The target is the bacterial DNA replication and repair protein RecF.

Target sequence: MKIYNLKLTNYRNHSKLNLDFDDKLTLITGPNGSGKSNILEAIHLLSTGRSDRSRYDRDLIQYNKFFCTVAAKVSTGEEKFDLELQIIGSEKGGNLSIKKAKINKVAKSIQYFTGIFNSVLFSPEDIQLTTGSPSERRKYIDNLISQVDINYKRALNDYVKAVRQRNKLLENISQGTGGWDQIDFYTNQILTNGMLIQEKRGKMFKNIKSIIGDNGIKLGGEGTKLELEYKKNEISKERLEEYKNREIAAKTCLIGPHRDDFEIHFNKHNVSEFGSRGEQRTCVLALKLAEIEYIEKIKKERPVLLLDDIFSELDAKHQEAVLQTIEGQQTTITSTANLEFIKDKALRVVLLPIE

Starting minibinder: SLSKKEIKEIAKDFLKKKGVDYDKLSDLQKDAIELLVIFYGSEGLEELPQNVLDQIISGEIFDEDGMAEDLSDLLDDAYANQ

In silico complex, binder last:
């Protein structure tokens, strides 16, 4: 996959941006606050339909504006596409917004738009996959699978809604204010959608198991053993019945994919609890590199690689491993520093601001 | 482009045809309908799926923090079922 051009209108700090990309490697430089990370966020937004860095799509719209536009010229397989995503926010304030997608100037659903163009974004915050909460790890898995599996995204949306409704009914039942006549419907919804989600998560972990092991050797050396462990909170009819009274007392759903986690084991220890900072970086890089191969396996085409100011925190061994990965697909790099070891390889160097 | 007054008038007229009183809606419900007026434009609002309108008017899609479901996802689900 390749991106040739990006146009931003009222997106984050970019009132108007028009940027061309090299076929292989583009370097974007500039001071902190110049909007380098926002450019990579916008490219990734075209792949996923949302940003990992915002709670509300409204937050992507420039201050005192009521809309933004992200437009790109991309290629996937043998075809070229003009992709456009517009976010329209309420003029009254608040968090409401709506997205409008176009492919070759024709309006399309967001579901059809998402995943046409694929990208992998590396950021300094990715260390939080080891140091952060289970909720952050679940969001990561959900974003990865949803980019390549529309049925997963639909099941996830239906599951989240059903959990919210079932929680309200559990509260009503606990208080003696009704809910028994409605709860079976939502119990069946969380069972059906929850089982599908956990099946697809299990397949994802199985698919990347050997890849992350190989990446561990590349990043940490021949003696390094990286393993993923899926911590499944298995949903089943039997477990829902077993937990029934506990869920009523707690007023919340206690089992299912919203309680799942995963662990990365570095030489047989959980890296989040016992790993050094260097071991945590090795695990995160190994996992992020595995995303590229996971997407390629499913889509039959390598995604665009987006590297957001990651080199300043890497040792020379990790830097070299990432540099070897750059050769496999079109890559865009952001940095505050002048990366002399990259400059001779980059056929396009962009200095922000350019507005 | 539509002024704030024009957007509100289009929303009121559309809802009146549907038997809904705009002035009895919550601020979140008003914001959602007015945003759909902007999305569809002055002449396109009749294309709004009835089940999307019904869910907004019932208020069941809202939670304590705003809309529990993304409005774009709600439209996509409605069109997928046509």
């Amino acid at each position: 996959m390749k991106i040739y051009n990006l146009k931003l209108t009222n997106y984050r700090n970019h009132s108007k941006l028009n940027l061309d990309f090299d076929d292989k490697l583009t370097l974007i430089t500039g001071p902190n606050g110049s909007g380098k990370s926002n450019i990579l966020e916008a490219i990734h937004l075209l792949s996923t339909g949302r940003s990992d860095r915002s709670r509300y799509d409204r937050d992507l719209i420039q201050y005192n504006k009521f809309f933004c536009t992200v437009a790109a010229k991309v290629s996937t397989g043998e075809e070229k596409f003009d992709l456009e995503l517009q976010i329209i926010g309420s003029e009254k304030g608040g968090n409401l917004s709506i997205k409008k997608a176009k492919i070759n100037k024709v309006a399309k659903s967001i579901q059809y738009f998402t995943g046409i163009f694929n990208s992998v974004l590396f950021s300094p915050e990715d260390i939080q996959l080891t140091t952060g909460s289970p909720s952050e790890r679940r969001k990561y898995i959900d974003n990865l699978i949803s980019q390549v599996d529309i049925n997963y995204k639909r099941a996830l949306n239906d599951y989240v809604k059903a959990v919210r409704q079932r929680n309200k009914l559990l509260e009503n039942i606990s208080q003696g204010t009704g809910g028994w006549d409605q709860i079976d419907f939502y119990t069946n919804q969380i069972l059906t959608n929850g089982m599908l989600i956990q099946e697809k998560r299990g397949k994802m972990f199985k698919n990347i198991k050997s890849i992350i092991g190989d990446n561990g050797i590349k990043l940490g050396g021949e003696g390094t053993k990286l393993e993923l462990e899926y911590k499944k909170n298995e949903i089943s009819k039997e477990r829902l019945e077993e937990y029934k009274n506990r869920e009523i007392a707690a007023k919340t759903c206690l089992i299912g994919p919203h309680r799942d986690d995963f662990e990365i084991h570095f030489n047989k220890h959980n890296v989040s609890e016992f790993g050094s900072r260097g071991e945590q970086r090795t695990c995160v890089l190994a996992l992020k590199l595995a995303e590229i191969e996971y997407i390629e396996k499913i889509k039959k085409e390598r995604p665009v690689l987006l590297l957001d100011d990651i080199f300043s925190e890497l040792d020379a061994k990790h830097q070299e491993a990432v540099l070897q990965t750059i050769e496999g697909q079109q890559t865009t790099i952001t940095s505050t520093a002048n990366l002399e070891f990259i400059k001779d390889k980059a056929l396009r160097v962009v200095l922000l601001p350019i507005e | 482009s539509l002024s704030k007054k024009e957007i509100k008038e289009i929303a009121k007229d559309f809802l009146k045809k549907k038997g809904v009183d705009y002035d009895k809606l919550s601020d979140l419900q008003k914001d959602a309908i007015e945003l759909l007026v902007i999305f569809y434009g002055s002449e396109g609002l009749e294309e709004l799926p009835q089940n999307v309108l019904d869910q907004i008017i019932s208020g069941e899609i809202f939670d304590e923090d705003g809309m529990a479901e993304d409005l774009s996802d709600l439209l996509d689900d409605a069109y997928a079922n046509q």

Every structure and outcome here comes from a computer prediction, and none was measured in an assay.

## Round 1

Would you expect L36→W/F39→L/A68→D/D73→Q to destabilise the complex? Yes, severely, by prediction. The variant has no reliable placement on RecF. Binder F39, in helix 2, had lain against target I98 and K100, while the other three residues only grazed the target. Losing that ring may matter, but any of the four mutations could be responsible.

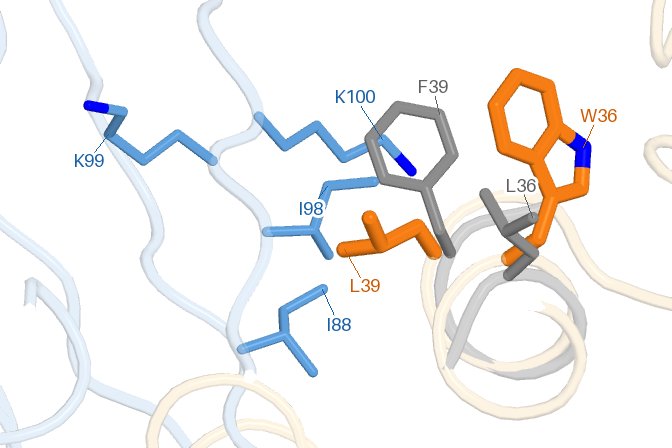
F39→L and L36→W on the earlier pose near target I88, I98 and K100, with old side chains gray, new ones orange and target residues blue. Each close-up shows one of several predicted models, with close polar atoms joined by dashes; a bond that most other predictions lack is treated as absent in the text.

## Round 2

Would the L35→I variant lose its grip? No, its predicted grip stays about the same. This helix 2 side chain keeps target G89 and L96 and trades I88 and S97 for S90 and I98. The two isomers seem to cover this largely nonpolar patch comparably, and L35 stays.

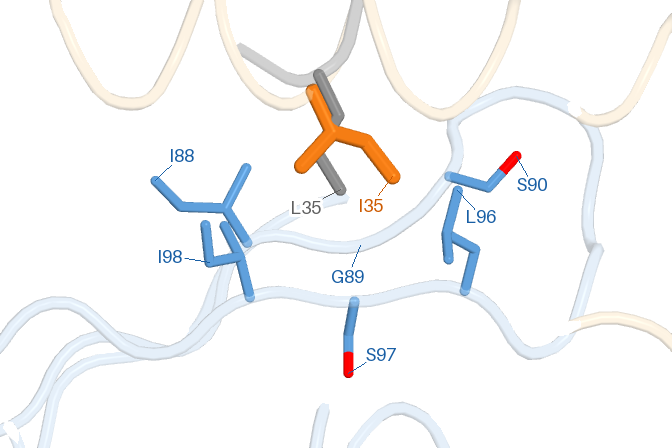
L35→I among target I88, G89, L96 and I98.

## Round 3

Does D31→R/M67→E improve affinity over the best design so far? No, predicted affinity is poorer, and the pose becomes uncertain. Binder D31 had touched target K92 and L96, and the binder's loop residue M67 had touched L96 too. Arginine beside a lysine and glutamate beside a leucine are both plausible mismatches.

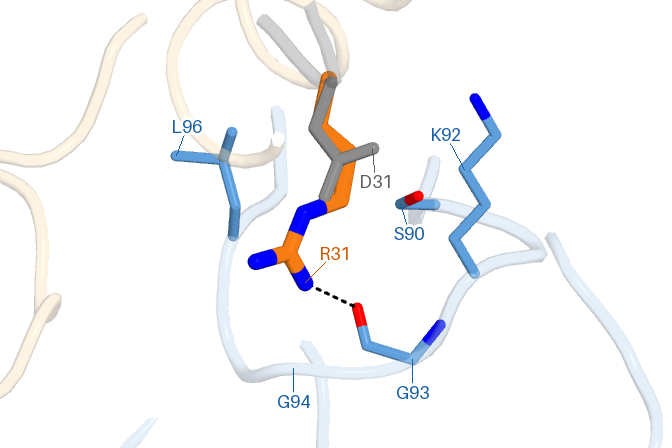
D31→R near target S90, K92 and L96.

## Round 4

Is binding better after L28→M/S72→N/D73→N/D76→W? Yes, it is predicted to improve, and all four mutations are kept.

In binder helix 4, W76 gives up aspartate's hydrogen bonds to the backbone of target I110 and Q111, but spreads across Q111, K153, R154 and N157. A broad ring suits such long side chains. Binder N72 preserves serine's hydrogen bond to the target K99 backbone and also reaches I110, while binder N73 gains a hydrogen bond to target Q111. In helix 2, M28 has less contact with target L96 than leucine had. Helix 4 looks like the source of the gain, though no mutation is isolated.

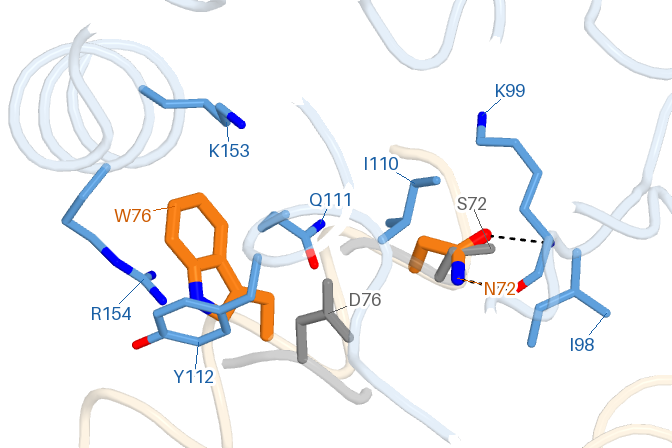
D76→W and S72→N near target K99, I110, Q111, K153 and R154.

## Round 5

Relative to the best design so far, is L35→F/E60→D a tighter or a looser binder? Much looser, in the model. Binder F35 reaches target S90 but loses I88 and S97. The pose shifts, and binder D31 parts from target S90 and K92. The binder's loop residue D60 gains hydrogen bonds with target R164 and Q165, yet the design still suffers, perhaps because phenylalanine is too bulky at position 35.

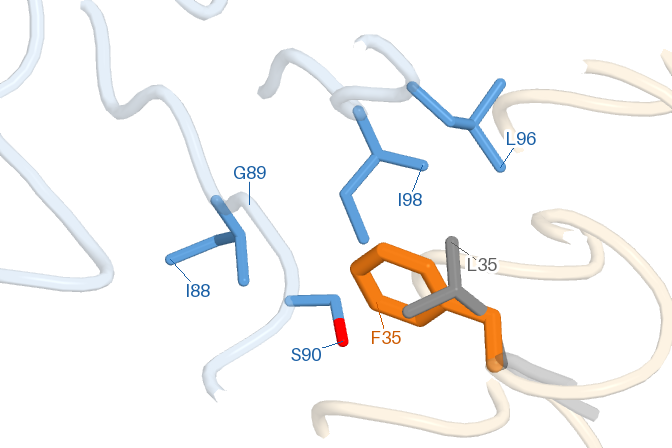
L35→F near target I88, G89 and L96, with the old binder laid onto the new pose.

## Round 6

Would you expect M28→I/L71→E/N73→F/D77→G to destabilise the complex? Yes, the predicted loss is large, with no dependable pose. Binder helix 4 has several likely problems. E71 puts a charge where leucine met target I98, and F73 cannot make asparagine's hydrogen bond to target Q111. G77 removes the acid that paired with target R154 and K161, and glycine also tends to weaken helices.

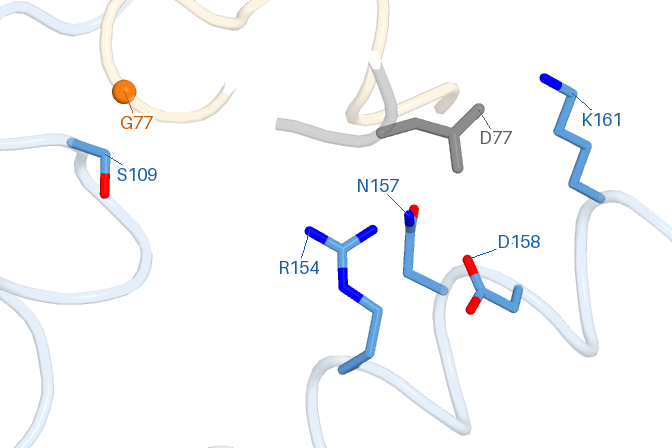
D77→G on the earlier pose, near target R154, D158 and K161.

## Round 7

Would the L35→V/F62→M/E69→P/N72→V variant lose its grip? Yes, its modelled grip loosens sharply, and no clear pose emerges. Binder V35 offers less surface to the patch around target L96, and binder V72 has no side-chain group to hydrogen-bond with the target K99 backbone. The two loop positions had only brushed RecF, though proline could reshape the loop. These effects cannot be separated.

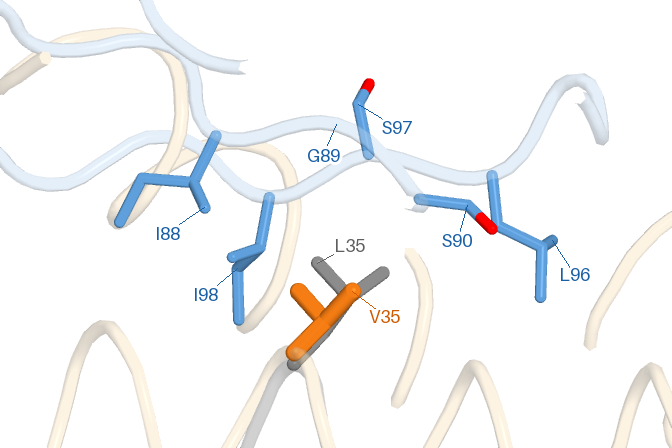
L35→V on the earlier pose, near target I88, L96 and I98.

## Round 8

Does D65→T/L71→I improve affinity? No, computed affinity is far poorer, and the binder finds no trustworthy position. Its loop residue D65 had formed a salt bridge with target R55, which threonine cannot replace. Binder I71 stays hydrophobic, but branching near the backbone may suit helix 4, or the contact with target I98, less well.

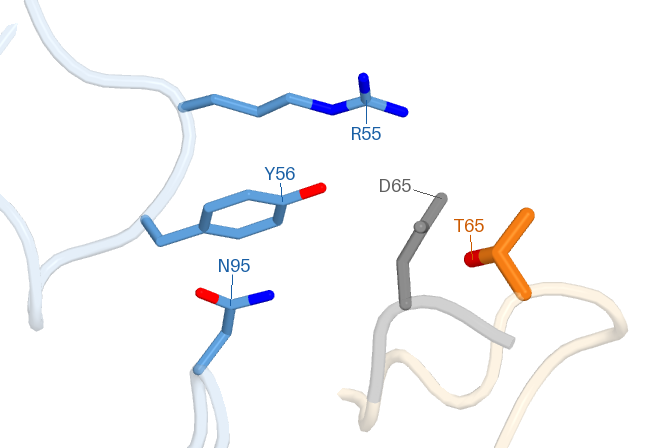
D65→T near target R55, Y56 and N95.

## Round 9

Is binding better after A32→S/W76→S? No, it is predicted to be much worse, with the pose unresolved. Serine is too small to span target Q111, K153, R154 and N157 as binder W76 did. That is the likelier cause, although binder S32 also adds polarity close to target L96.

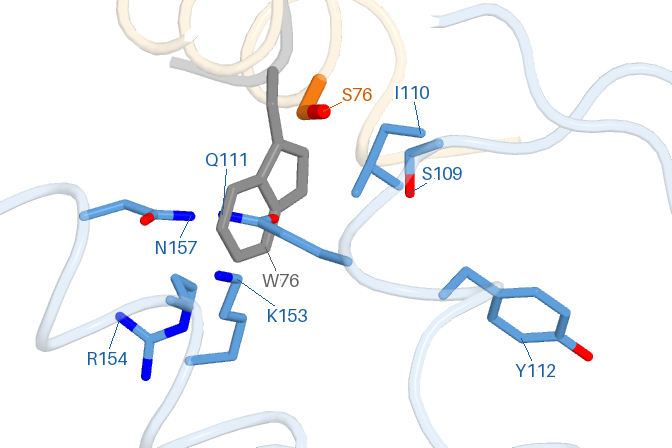
W76→S near target Q111, K153, R154 and N157.

## Round 10

Is L35→I, made on the current best design, a tighter or a looser binder? Tighter, by prediction, and it is kept. Binder I35 again trades target I88 for S90 and I98, but this time retains S97. Binder I38 also gains contact with target F66. The same mutation made little difference in round 2, so its value seems to depend on the mutations adopted in round 4.

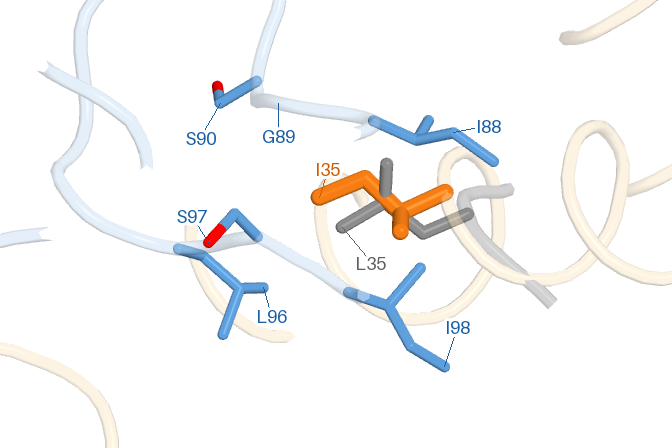
L35→I among target G89, S90, L96, S97 and I98.

## Round 11

Would you expect I7→E/D65→W/E69→K/N72→L to destabilise the complex? Yes, greatly, according to the model, which cannot place the variant with confidence. Binder K69 replaces the acid that paired with target R164, and binder L72 removes the amide that bonded to the target K99 backbone. Binder positions 7 and 65 had only slight contact here. Either lost interaction could contribute.

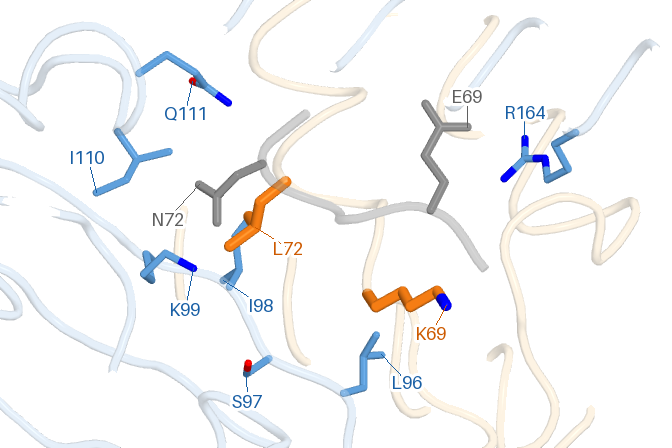
N72→L and E69→K on the earlier pose, near target K99, I110 and R164.

## Round 12

Would the M28→F/F39→L/D70→E/L71→M variant lose its grip? Yes, its predicted grip is far weaker, and its pose is in doubt. Binder F39 and L71 had both rested on target I98, so that contact is altered twice. The binder's loop residue D70 had paired with target R50, and glutamate keeps the charge but changes the reach. F39→L has now appeared in two large losses, neither time alone.

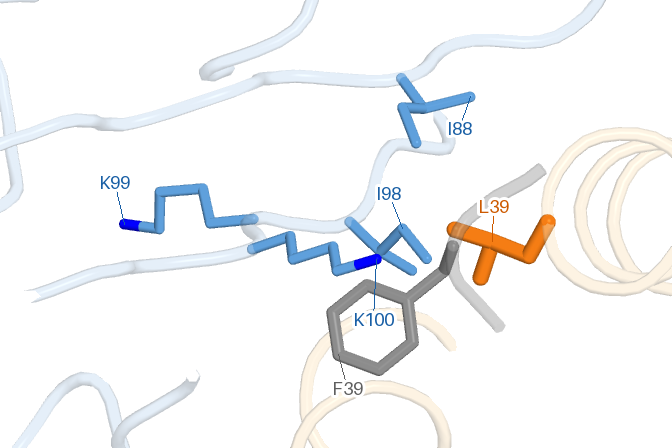
F39→L near target I88, I98 and K100.

## Round 13

Does K4→Q/E69→R give better affinity than the best design so far has? Yes, predicted affinity improves, and both mutations are kept. Binder Q4, in helix 1, touches target E91 as lysine did. In the binder's loop, R69 gives up the salt bridge to target R164, hydrogen-bonds to N157 and lies against K161.

Those new contacts may outweigh the repulsion from target K161 and R164, though Q4 could share the credit. The result also cautions against blaming round 11 on positive charge at position 69.

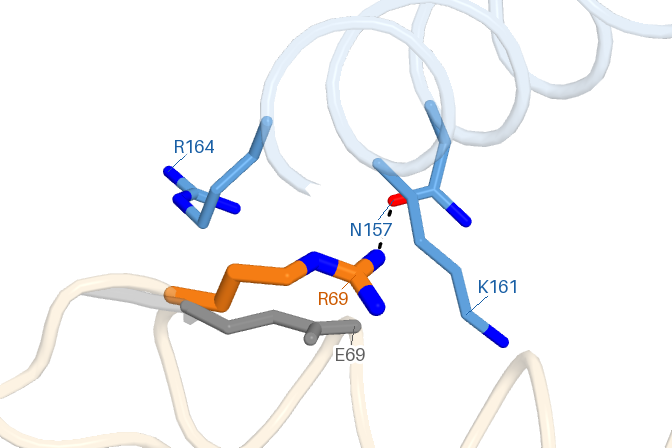
E69→R near target N157, K161 and R164.

## Round 14

Is binding better after L48→A/E64→D? No, it is computed to be far worse, and no convincing pose remains. Both positions lie in binder loops and had no consistent contact with RecF, so the contacts do not explain the loss.

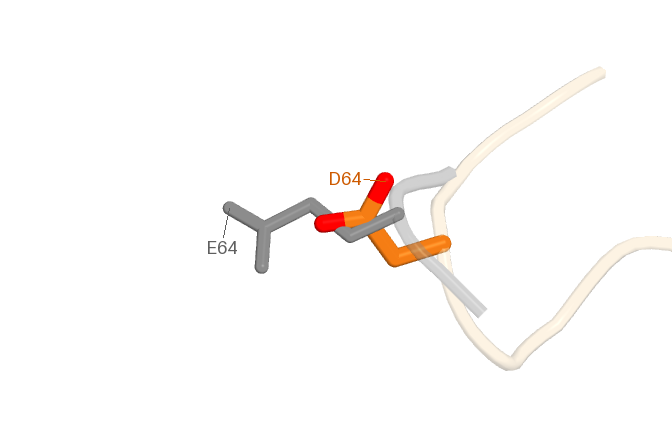
E64→D on the earlier pose, with no target residue close enough to draw.

## Round 15

Is the variant with only L48→A a tighter or a looser binder? Much looser, by prediction. Position 48 still makes no lasting contact, but binder M67 moves from target L96 to Y56, and binder R69 loses its hydrogen bond to target N157. L48 may support the binder's own fold, holding these loop residues in place.

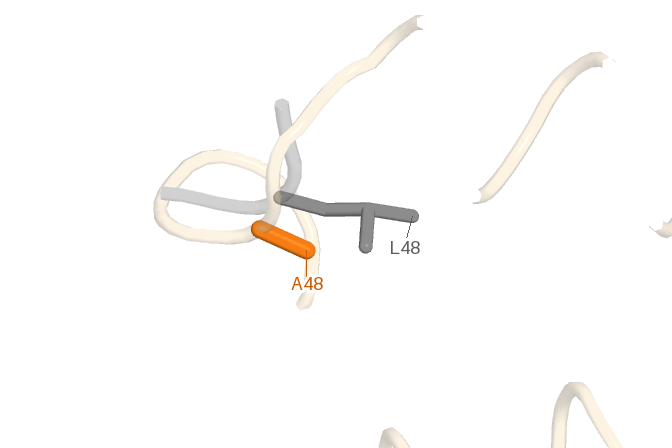
L48→A, with no target residue close enough to draw.

## Round 16

Would you expect E64→D alone to destabilise the complex? No, predicted stability stays about the same, and E64 is retained. Neither acid engages RecF steadily, and binder I35 picks up target I88 without evident benefit. This points to L48→A as the cause of the loss in round 14.

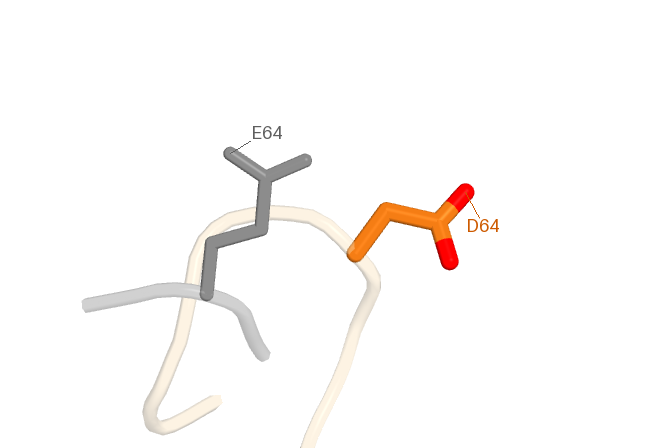
E64→D with the old binder laid onto the new pose and no target residue close enough to draw.

## What RecF wants from a binder

The best design overall comes from round 13 and carries K4→Q/L28→M/L35→I/E69→R/S72→N/D73→N/D76→W. It has a confidently modelled interface and is predicted to bind far better than the starting design.

Final sequence: SLSQKEIKEIAKDFLKKKGVDYDKLSDMQKDAIEILVIFYGSEGLEELPQNVLDQIISGEIFDEDGMARDLNNLLWDAYANQ

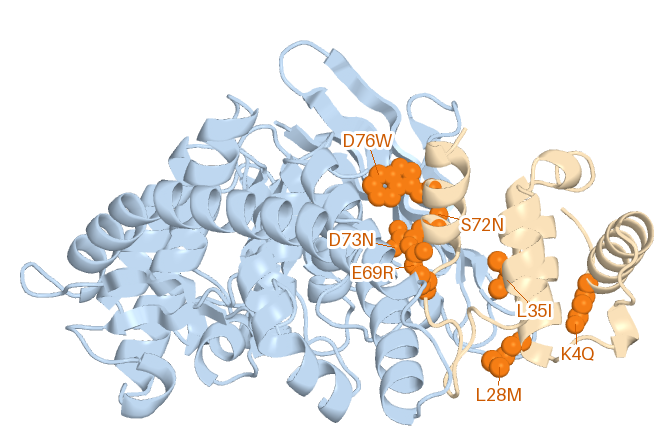
The final complex, with the target pale blue, the binder pale orange and side chains that differ from the start as orange spheres.

The predictions favor hydrophobic cover for target I88, L96 and I98, supplied by binder I35, I38, F39, M67 and L71. Position 35 does best with a medium, branched side chain. Beside this patch, binder D31 and E34 offer acids to target K92.

Along binder helix 4, they favor amides at 72 and 73 for the target K99 backbone and Q111, a broad ring at 76 against target Q111, K153, R154 and N157, and an acid at 77 for target R154 and K161. Arginine at binder 69 can reach target N157 despite the positive charges nearby. Most of these preferences are inferred from grouped mutations.

The clearest thing to avoid is trimming binder L48 to alanine, even though it lies outside the interface. More tentatively, the predictions discourage charges against the hydrophobic patch, phenylalanine or valine at 35, smaller side chains at 39 or 76, and nonpolar replacements for the amides at 72 and 73.